User: The target is a bacterial YybH family protein, with this sequence: MPANEPEQLHRLFEQAFNAGDLEALMELYEPDAALIPQPGVTVEGSDGIREALRWFLDRRGQISLDTTLSLRVGDLAYLSNRWTLTGGTMPDGSPAALGATTAEVARRQDDGSWLYVIDNAWGDQATA

The starting antibody Fv, numbered sequentially along each chain, is: VH: QVQLQESGPGLVAPSQSLSITCTVSGFSLSDYILNWVRQPPGKGLEWLGMINYAGNTDYNSALKSRLSISKDNSKSQVFLKMNSLHTDDTARYYCARTRVASIDYWGQGTTLTVSS VL: DIVLTQSPASLSASVGETVTITCRASGNIKYSLAWYQQKQGKSPQLLVYSADSLLDGVPSRFSGSGSGTQYSLKINSLQPEDFGSYYCQHNYNRKFTFGGGTKLEIK

Structure prediction before any mutation:
């Protein structure tokens, strides 16, 4: 179920996340993509991304992604969304209330679909 | 070649329990959500519940007290148990795989008749 | 829980006509809606995911639309093979819910 436009990645991500569907989330990333799941931390490749996404899914919350920027140049797109995660629990049992604005790069594949290459989930929060 | 095959008892008396097995191939249960859905004769689809990649379950709220879903990843099997059967539970029972918030593969289903 | 109200429950149409089936959610499901076709005696088959995205191999005469709480499946230029039942479904809150179904009969 591919993204046919770059900004569809945000809709598909939100849907897969709220369904608890880890494999669907993984399909939105290139095998060698990078994800920044928290300020100052980069994970690379499918195994690292899978573990990071699993942590977010284990909060059992609802995520909302609102696209704030979609800029396509050829086979590359720069994307940004404002996301919020609510209704779940942090590992210490407290209510989960997380959110940021992303900075993302997507690339068009040979079949015309789009995948994440870089997903900085904390794009409006400078690393320390 | 994704395949799902349901196997169940066919005929069960009221007040008894149902146990149905879904055997899957072409994908790993550790990576996907599996659903149980039923359809009474001539009626619509009713979602029963699901089990996710980590073994966590969610159930139809109206039926939760009677349902149990489990799986065995090494055997590629998902199990549905339903207690305290009524004649209203007569239906075709499907197992089905979720992908991107949608069910992309369905089994052929197995018919359960609950009759006294 | 978010419930889906699907309408009409049944309809008849002639080959070549255009029909629209609607699905209303009791709360905002943000495009998390799928449409299924079920032919007599067969398992359901996915037609549309993410409200408006056609699954590969589904004829282009099918289209999904909508947002928020209101969604539609449109079938242009009905063909004899389009006879059957249609269901909407959401899973926005990790619980999958189906609409009541629409039976489409071809005159």
């Amino acid at each position: 179920m591919p993204a046919n436009e770059p900004e569809q990645l945000h809709r598909l991500f939100e849907q897969a996340f709220n369904a608890g569907d880890l494999e669907a989330l993984m399909e939105l990333y290139e095998p060698d993509a990078a994800l920044i799941p928290q300020p100052g931390v980069t994970v690379e490749g499918s195994d690292g991304i899978r573990e990071a996404l699993r942590w977010f899914l284990d909060r059992r919350g609802q995520i909302s992604l609102d696209t704030t920027l979609s800029l396509r140049v050829g086979d590359l797109a720069y994307l940004s969304n404002r996301w919020t995660l609510t209704g779940g629990t942090m590992p210490d049992g407290s209510p989960a209330a997380l959110g940021a604005t992303t900075a993302e790069v997507a690339r068009r594949q040979d079949d015309g679909s789009w995948l994440y290459v870089i997903d900085n989930a904390w794009g409006d929060q400078a690393t320390a | 070649q994704v395949q799902l095959q349901e196997s169940g008892p066919g005929l069960v008396a009221p007040s008894q329990s149902l146990s149905i097995t879904c055997t899957v191939s072409g994908f790993s249960l550790s990576d996907y959500i599996l659903n149980w859905v039923r359809q009474p004769p001539g009626k619509g689809l009713e979602w029963l519940g699901m089990i996710n990649y980590a073994g966590n379950t969610d159930y139809n709220s109206a039926l939760k007290s009677r349902l149990s879903i489990s799986k065995d990843n090494s055997k590629s099997q998902v199990f549905l148990k339903m207690n305290s059967l009524h004649t209203d539970d007569t239906a075709r029972y499907y197992c089905a795989r979720t992908r991107v918030a949608s069910i992309d593969y369905w089994g052929q289903g197995t018919t359960l008749t609950v009759s006294s | 829980d978010i419930v889906l109200t699907q309408s009409p429950a049944s309809l008849s149409a002639s080959v070549g006509e255009t029909v629209t089936i609607t699905c209303r959610a009791s709360g905002n499901i943000k495009y998390s809606l799928a449409w299924y076709q079920q032919k007599q005696g067969k398992s359901p088959q996915l037609l549309v995911y993410s409200a408006d995205s056609l699954l590969d191999g589904v004829p282009s005469r099918f289209s999904g639309s909508g947002s928020g709480t209101q969604y539609s499946l449109k079938i242009n230029s009905l063909q004899p093979e389009d006879f059957g039942s249609y269901y909407c479904q959401h899973n926005y809150n990790r619980k999958f819910t189906f609409g009541g179904g629409t039976k489409l009969e071809i005159k």

Expert: All the structures and outcomes that follow are model predictions, and none has been checked by experiment.

User: The first trial is light-chain p.Ser53Lys, in CDR-L2. What does it do?

Expert: The serine only grazes target Gln8. With lysine the design ranks far better and becomes the template, the best design so far. Lys53 hydrogen-bonds to target Gln8 and the backbone of Pro2, and rests against Pro2 and Leu12. Its reach toward the target's N-terminus probably outweighs having a positive charge near target Arg11.

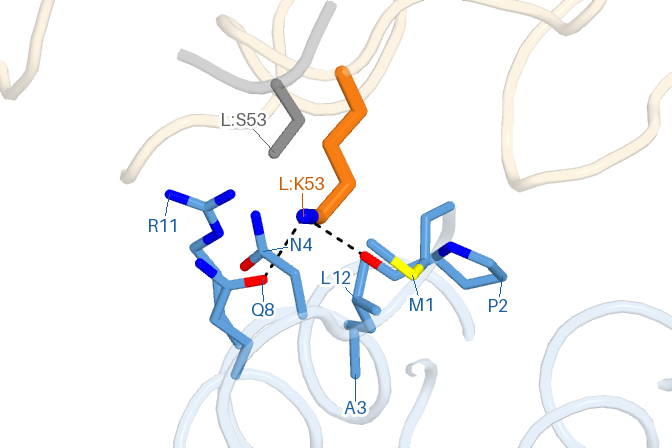
Light-chain p.Ser53Lys near target Pro2, Gln8, Arg11 and Leu12, with the old side chain gray, the new one orange and target residues blue. The close-ups each come from a single predicted structure, whose polar contacts are dashed; a bond that most other predictions lack is treated as absent in the text.

User: What about heavy-chain p.Asp31Arg, in CDR-H1?

Expert: Asp31 lies against target Glu23, putting like charges together. The change ranks better and is kept. Arg31 also lies against Glu23, though it now has a like-charged neighbour in target Arg50. Relieving the repulsion with the glutamate seems to matter more.

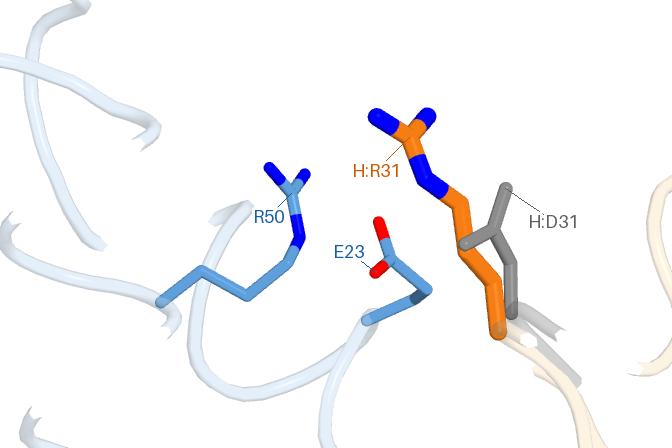
Heavy-chain p.Asp31Arg beside target Glu23 and Arg50.

User: How does heavy-chain p.Tyr53Arg + light-chain p.Asp52Glu fare?

Expert: Tyr53, in CDR-H2, nestles against target Leu22, Arg54 and Leu57 and hydrogen-bonds to target Asp58. Asp52, in CDR-L2, forms a salt bridge with target Arg11. The pair ranks far worse and is dropped. No reliable complex is predicted, so there are no new contacts to read. Arginine may be a poor substitute for a ring among leucines, but the longer glutamate could also be responsible.

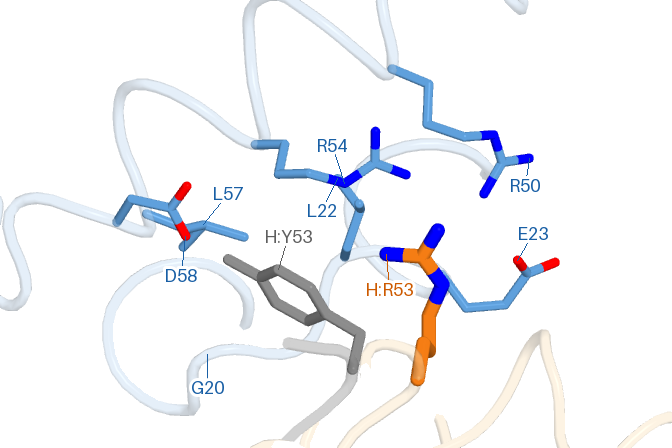
Heavy-chain p.Tyr53Arg with target Leu22, Arg54, Leu57 and Asp58.

User: Next is heavy-chain p.Thr98Gln + p.Asp104Ala, both in CDR-H3.

Expert: Thr98 sits against target Asp21, in a loop, while Asp104 has no lasting contact with the target. This design ranks better and becomes the template. Gln98 donates a hydrogen bond to Asp21, and Ala104 still makes no steady contact. The new bond is a plausible reason, but removing a charge could help indirectly, and the two effects cannot be separated.

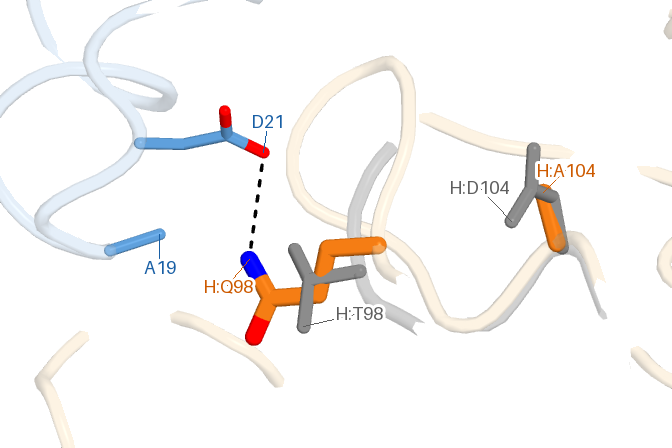
Heavy-chain p.Thr98Gln + p.Asp104Ala, shown with target Ala19 and Asp21.

User: And heavy-chain p.Gln98Phe + light-chain p.Phe96Trp?

Expert: Gln98 has its hydrogen bond to target Asp21, and Phe96, in CDR-L3, leans on target Ala19. The result ranks about the same, so the template stays. Phe98 only brushes Asp21, while Trp96 keeps the Ala19 contact. Heavy-chain Val100 gains packing against target Gln15 and Ala16, and takes over a backbone hydrogen bond to Asp21 from its neighbour Ala101. That rearrangement may offset the loss of the glutamine's bond.

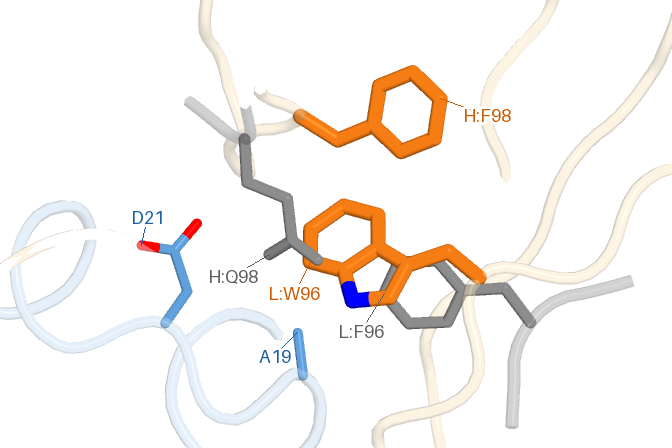
Heavy-chain p.Gln98Phe + light-chain p.Phe96Trp near target Ala19 and Asp21.

User: What happens with light-chain p.Asp52Asn?

Expert: Asp52 is the salt-bridge partner of target Arg11, on a helix. The design ranks far worse with asparagine, which is not retained. Asn52 still hydrogen-bonds to Arg11, and heavy-chain Arg31 gains a salt bridge to target Glu23, while light-chain Arg94 loses a bond to the backbone of target Arg60. Since asparagine has nearly the shape of aspartate, the missing charge is the likely cause.

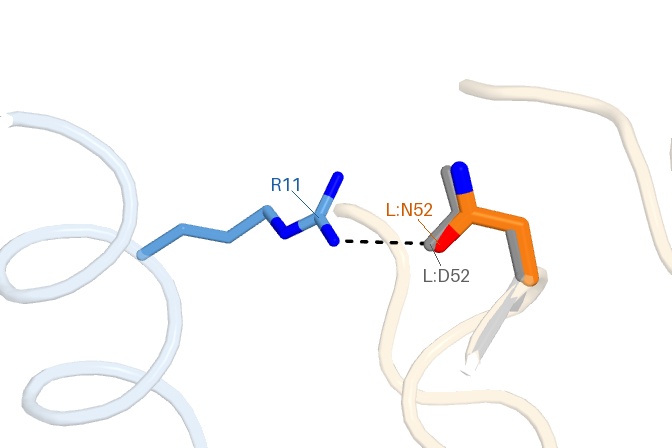
Light-chain p.Asp52Asn facing target Arg11.

User: What does heavy-chain p.Arg99Asp do?

Expert: This CDR-H3 arginine makes a salt bridge with target Glu27. Reversing its charge ranks far worse, leaving the template as it is. Asp99 puts an acid beside an acid, presumably turning attraction into repulsion. Hydrogen bonds from heavy-chain Tyr53 and light-chain Ser50 and Arg94 also disappear, so the disturbance seems to spread.

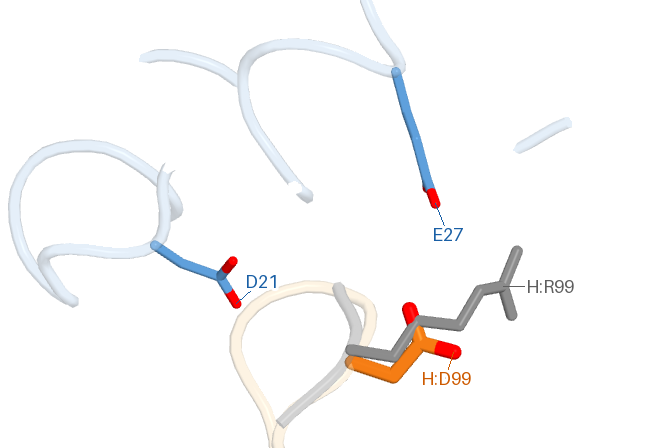
Heavy-chain p.Arg99Asp near target Asp21 and Glu27.

User: Suppose the serine is restored, with light-chain p.Lys53Ser?

Expert: In the current template, Lys53 touches target Pro2 and hydrogen-bonds to its backbone and to target Gln8. The reversion ranks worse, so lysine stays. Ser53 merely skims target Arg11, and light-chain Ser50 loses a backbone hydrogen bond to that residue. As in the first trial, serine appears too short to engage the target's N-terminus.

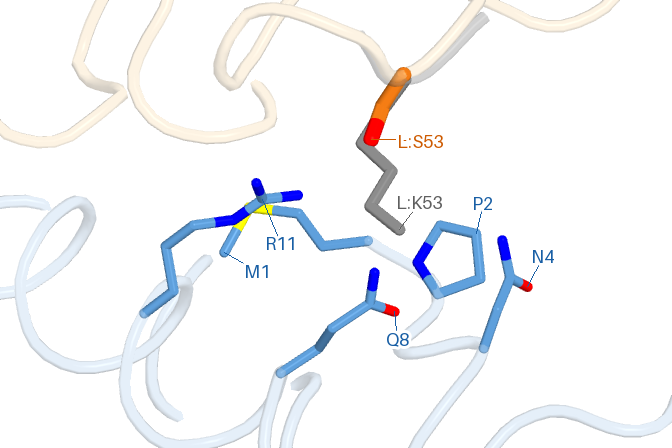
Light-chain p.Lys53Ser with target Pro2, Gln8 and Arg11.

User: How about heavy-chain p.Thr57Asn + light-chain p.Asn91Leu?

Expert: Thr57, in CDR-H2, has only a glancing contact with target Arg60, as Asn91, in CDR-L3, does with target Gln15 and Ala19. Together the changes rank far worse and are discarded. Asn57 remains marginal, and Leu91 presses against Ala19. CDR-H3 rearranges its contacts, with heavy-chain Gln98 and Ala101 losing their hydrogen bonds to target Asp21. The leucine may disturb that loop, though neither change can be blamed alone.

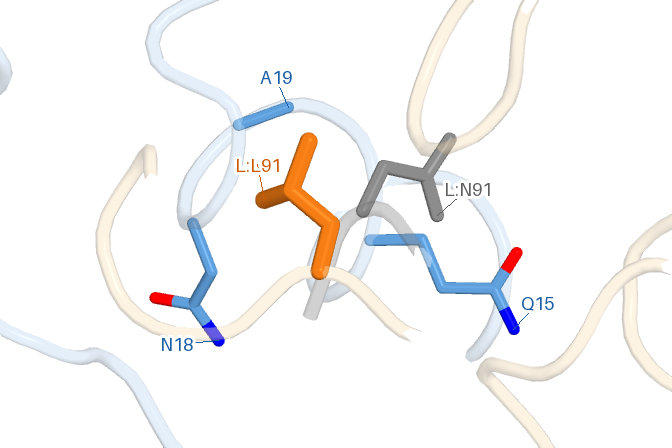
Light-chain p.Asn91Leu near target Gln15, Asn18 and Ala19.

User: Now light-chain p.Tyr31Glu + p.Tyr92Thr.

Expert: Tyr31, in CDR-L1, lies against target Arg11, and Tyr92, in CDR-L3, makes a backbone hydrogen bond with target Gln62, on a strand. This variant ranks far worse and is set aside. Glu31 hardly reaches target Arg11 or Gln15 and forms no salt bridge, while Thr92 has no stable contact. Heavy-chain Tyr53 also loses target Leu57 and Asp58. Removing either ring could account for the result.

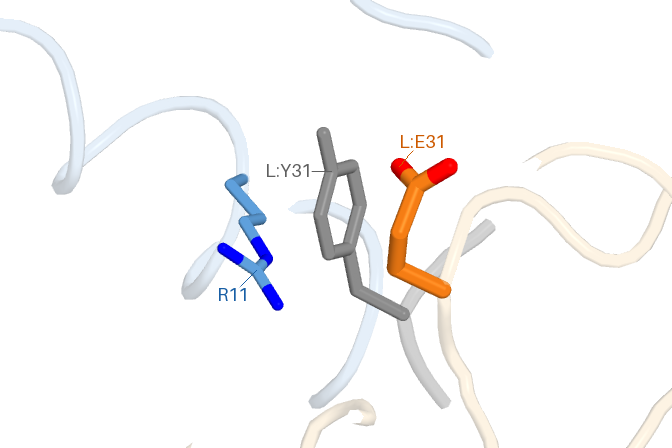
Light-chain p.Tyr31Glu beside target Arg11.

User: And light-chain p.Tyr31Gln by itself?

Expert: Here only the ring against target Arg11 is replaced. The design ranks far worse, and tyrosine remains. Gln31 both touches and hydrogen-bonds to Arg11, and adds a backbone bond to target Gln15, but heavy-chain Gln98 and Ala101 lose their bonds to target Asp21. An aromatic face may suit the arginine better than a flexible polar side chain, which would fit the glutamate result too.

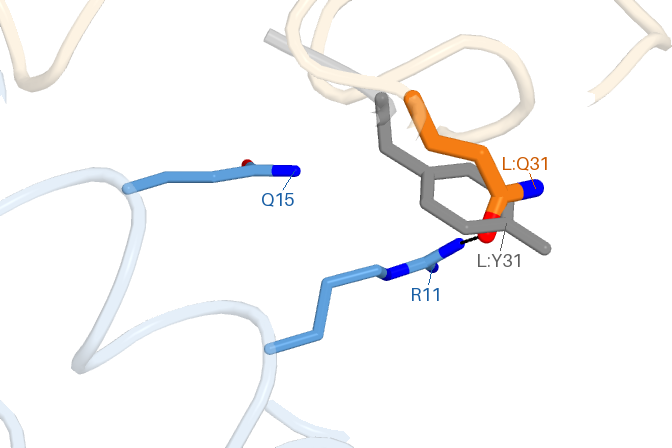
Light-chain p.Tyr31Gln with target Arg11 and Gln15.

User: What about the next position, with light-chain p.Ser32Leu?

Expert: Ser32, also in CDR-L1, is tucked against target Gln15. Leucine ranks far worse and is not carried forward. The prediction yields no dependable arrangement of the complex, so contacts cannot explain the result. One possibility is that a bulky, nonpolar group does not fit beside the glutamine.

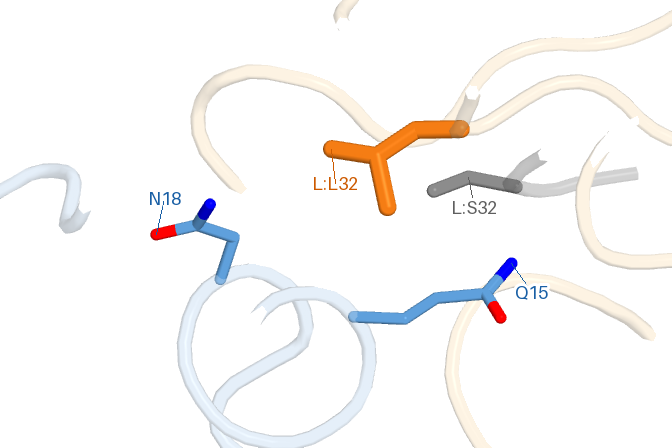
Light-chain p.Ser32Leu near target Gln15 and Asn18.

User: How does heavy-chain p.Asp58Ile turn out?

Expert: This CDR-H2 aspartate forms a salt bridge with target Arg60, in a loop. The change ranks worse, so the template holds. Ile58 makes no persistent contact, and light-chain Arg94 loses its hydrogen bonds to the backbone of target Arg60 and Gly61. The acid may help the two arginines tolerate being close together.

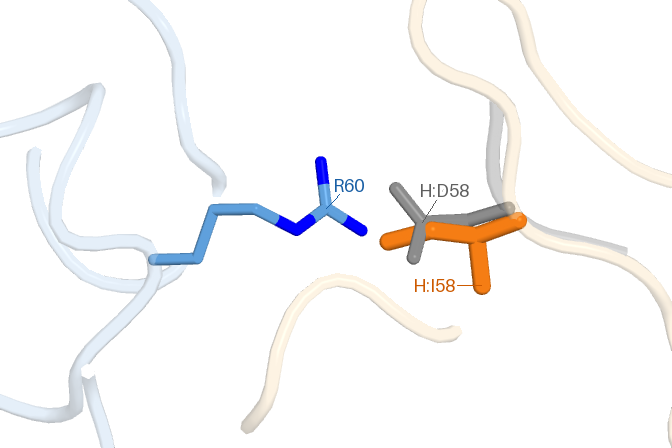
Heavy-chain p.Asp58Ile beside target Arg60.

User: What does light-chain p.Ser32Val give?

Expert: It replaces the same serine against target Gln15, this time with a shorter, branched side chain. The design ranks far worse, and serine is kept. Val32 has no steady target contact, and heavy-chain Tyr53 and Gln98 lose their hydrogen bonds to target Asp58 and Asp21, respectively. Taken with leucine, this suggests the position needs smallness, polarity or both.

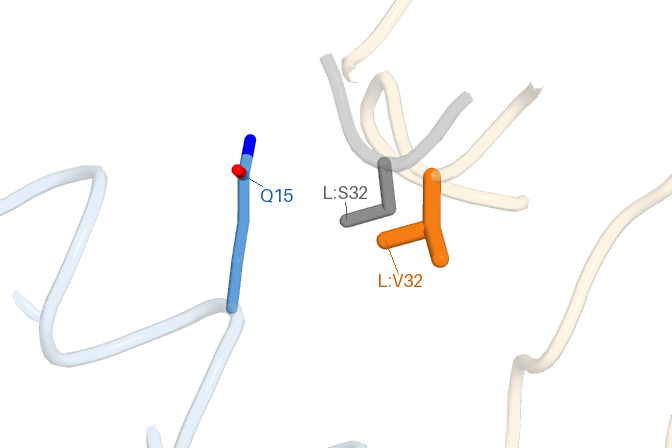
Light-chain p.Ser32Val next to target Gln15.

User: And light-chain p.Phe96Trp on its own?

Expert: Phe96 rests on target Ala19. Tryptophan alone ranks worse and is left out. Trp96 fails to hold that contact, and light-chain Arg94 loses its bond to the backbone of target Arg60. The larger ring probably fits less well here, and heavy-chain Phe98 may have compensated for it in the earlier pairing.

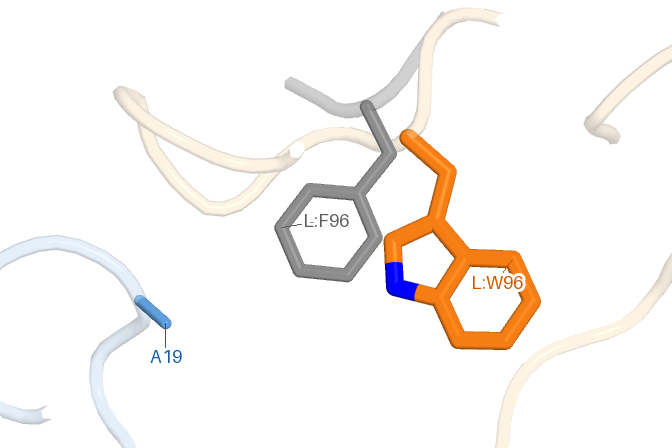
Light-chain p.Phe96Trp near target Ala19.

User: Which design is best overall?

Expert: The template carrying heavy-chain p.Asp31Arg + p.Thr98Gln + p.Asp104Ala and light-chain p.Ser53Lys ranks far better than the start, and its interface is predicted with confidence.

Its sequence is: VH: QVQLQESGPGLVAPSQSLSITCTVSGFSLSRYILNWVRQPPGKGLEWLGMINYAGNTDYNSALKSRLSISKDNSKSQVFLKMNSLHTDDTARYYCARQRVASIAYWGQGTTLTVSS VL: DIVLTQSPASLSASVGETVTITCRASGNIKYSLAWYQQKQGKSPQLLVYSADKLLDGVPSRFSGSGSGTQYSLKINSLQPEDFGSYYCQHNYNRKFTFGGGTKLEIK

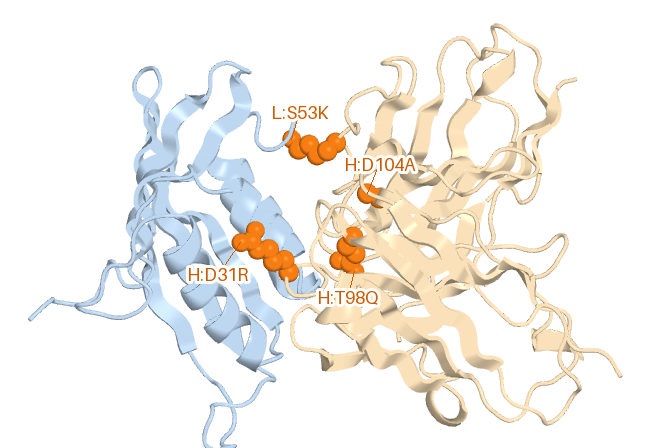
The whole final complex, with the target pale blue, the binder pale orange and side chains that differ from the start as orange spheres.

User: So what does this target want from a binder?

Expert: The predictions favor matched charges: light-chain Asp52 for target Arg11, heavy-chain Arg99 for target Glu27, and heavy-chain Asp58 for target Arg60. They also prefer arginine to aspartate at heavy-chain 31, beside target Glu23, and a long hydrogen-bond donor such as lysine at light-chain 53, reaching target Pro2 and Gln8.

Shape appears to matter too. The favored side chains are tyrosine at light-chain 31 against target Arg11, a small serine at light-chain 32 against target Gln15, and phenylalanine at light-chain 96 on target Ala19. Heavy-chain Tyr53 covers target Leu22, Arg54 and Leu57, and heavy-chain Gln98 bonds to target Asp21, but both were changed only alongside other residues, so their importance is less certain.

The predictions argue against neutralizing or reversing the salt bridges, putting larger nonpolar groups at light-chain 32, and trading the ring at light-chain 31 for a flexible polar side chain, even one that adds hydrogen bonds.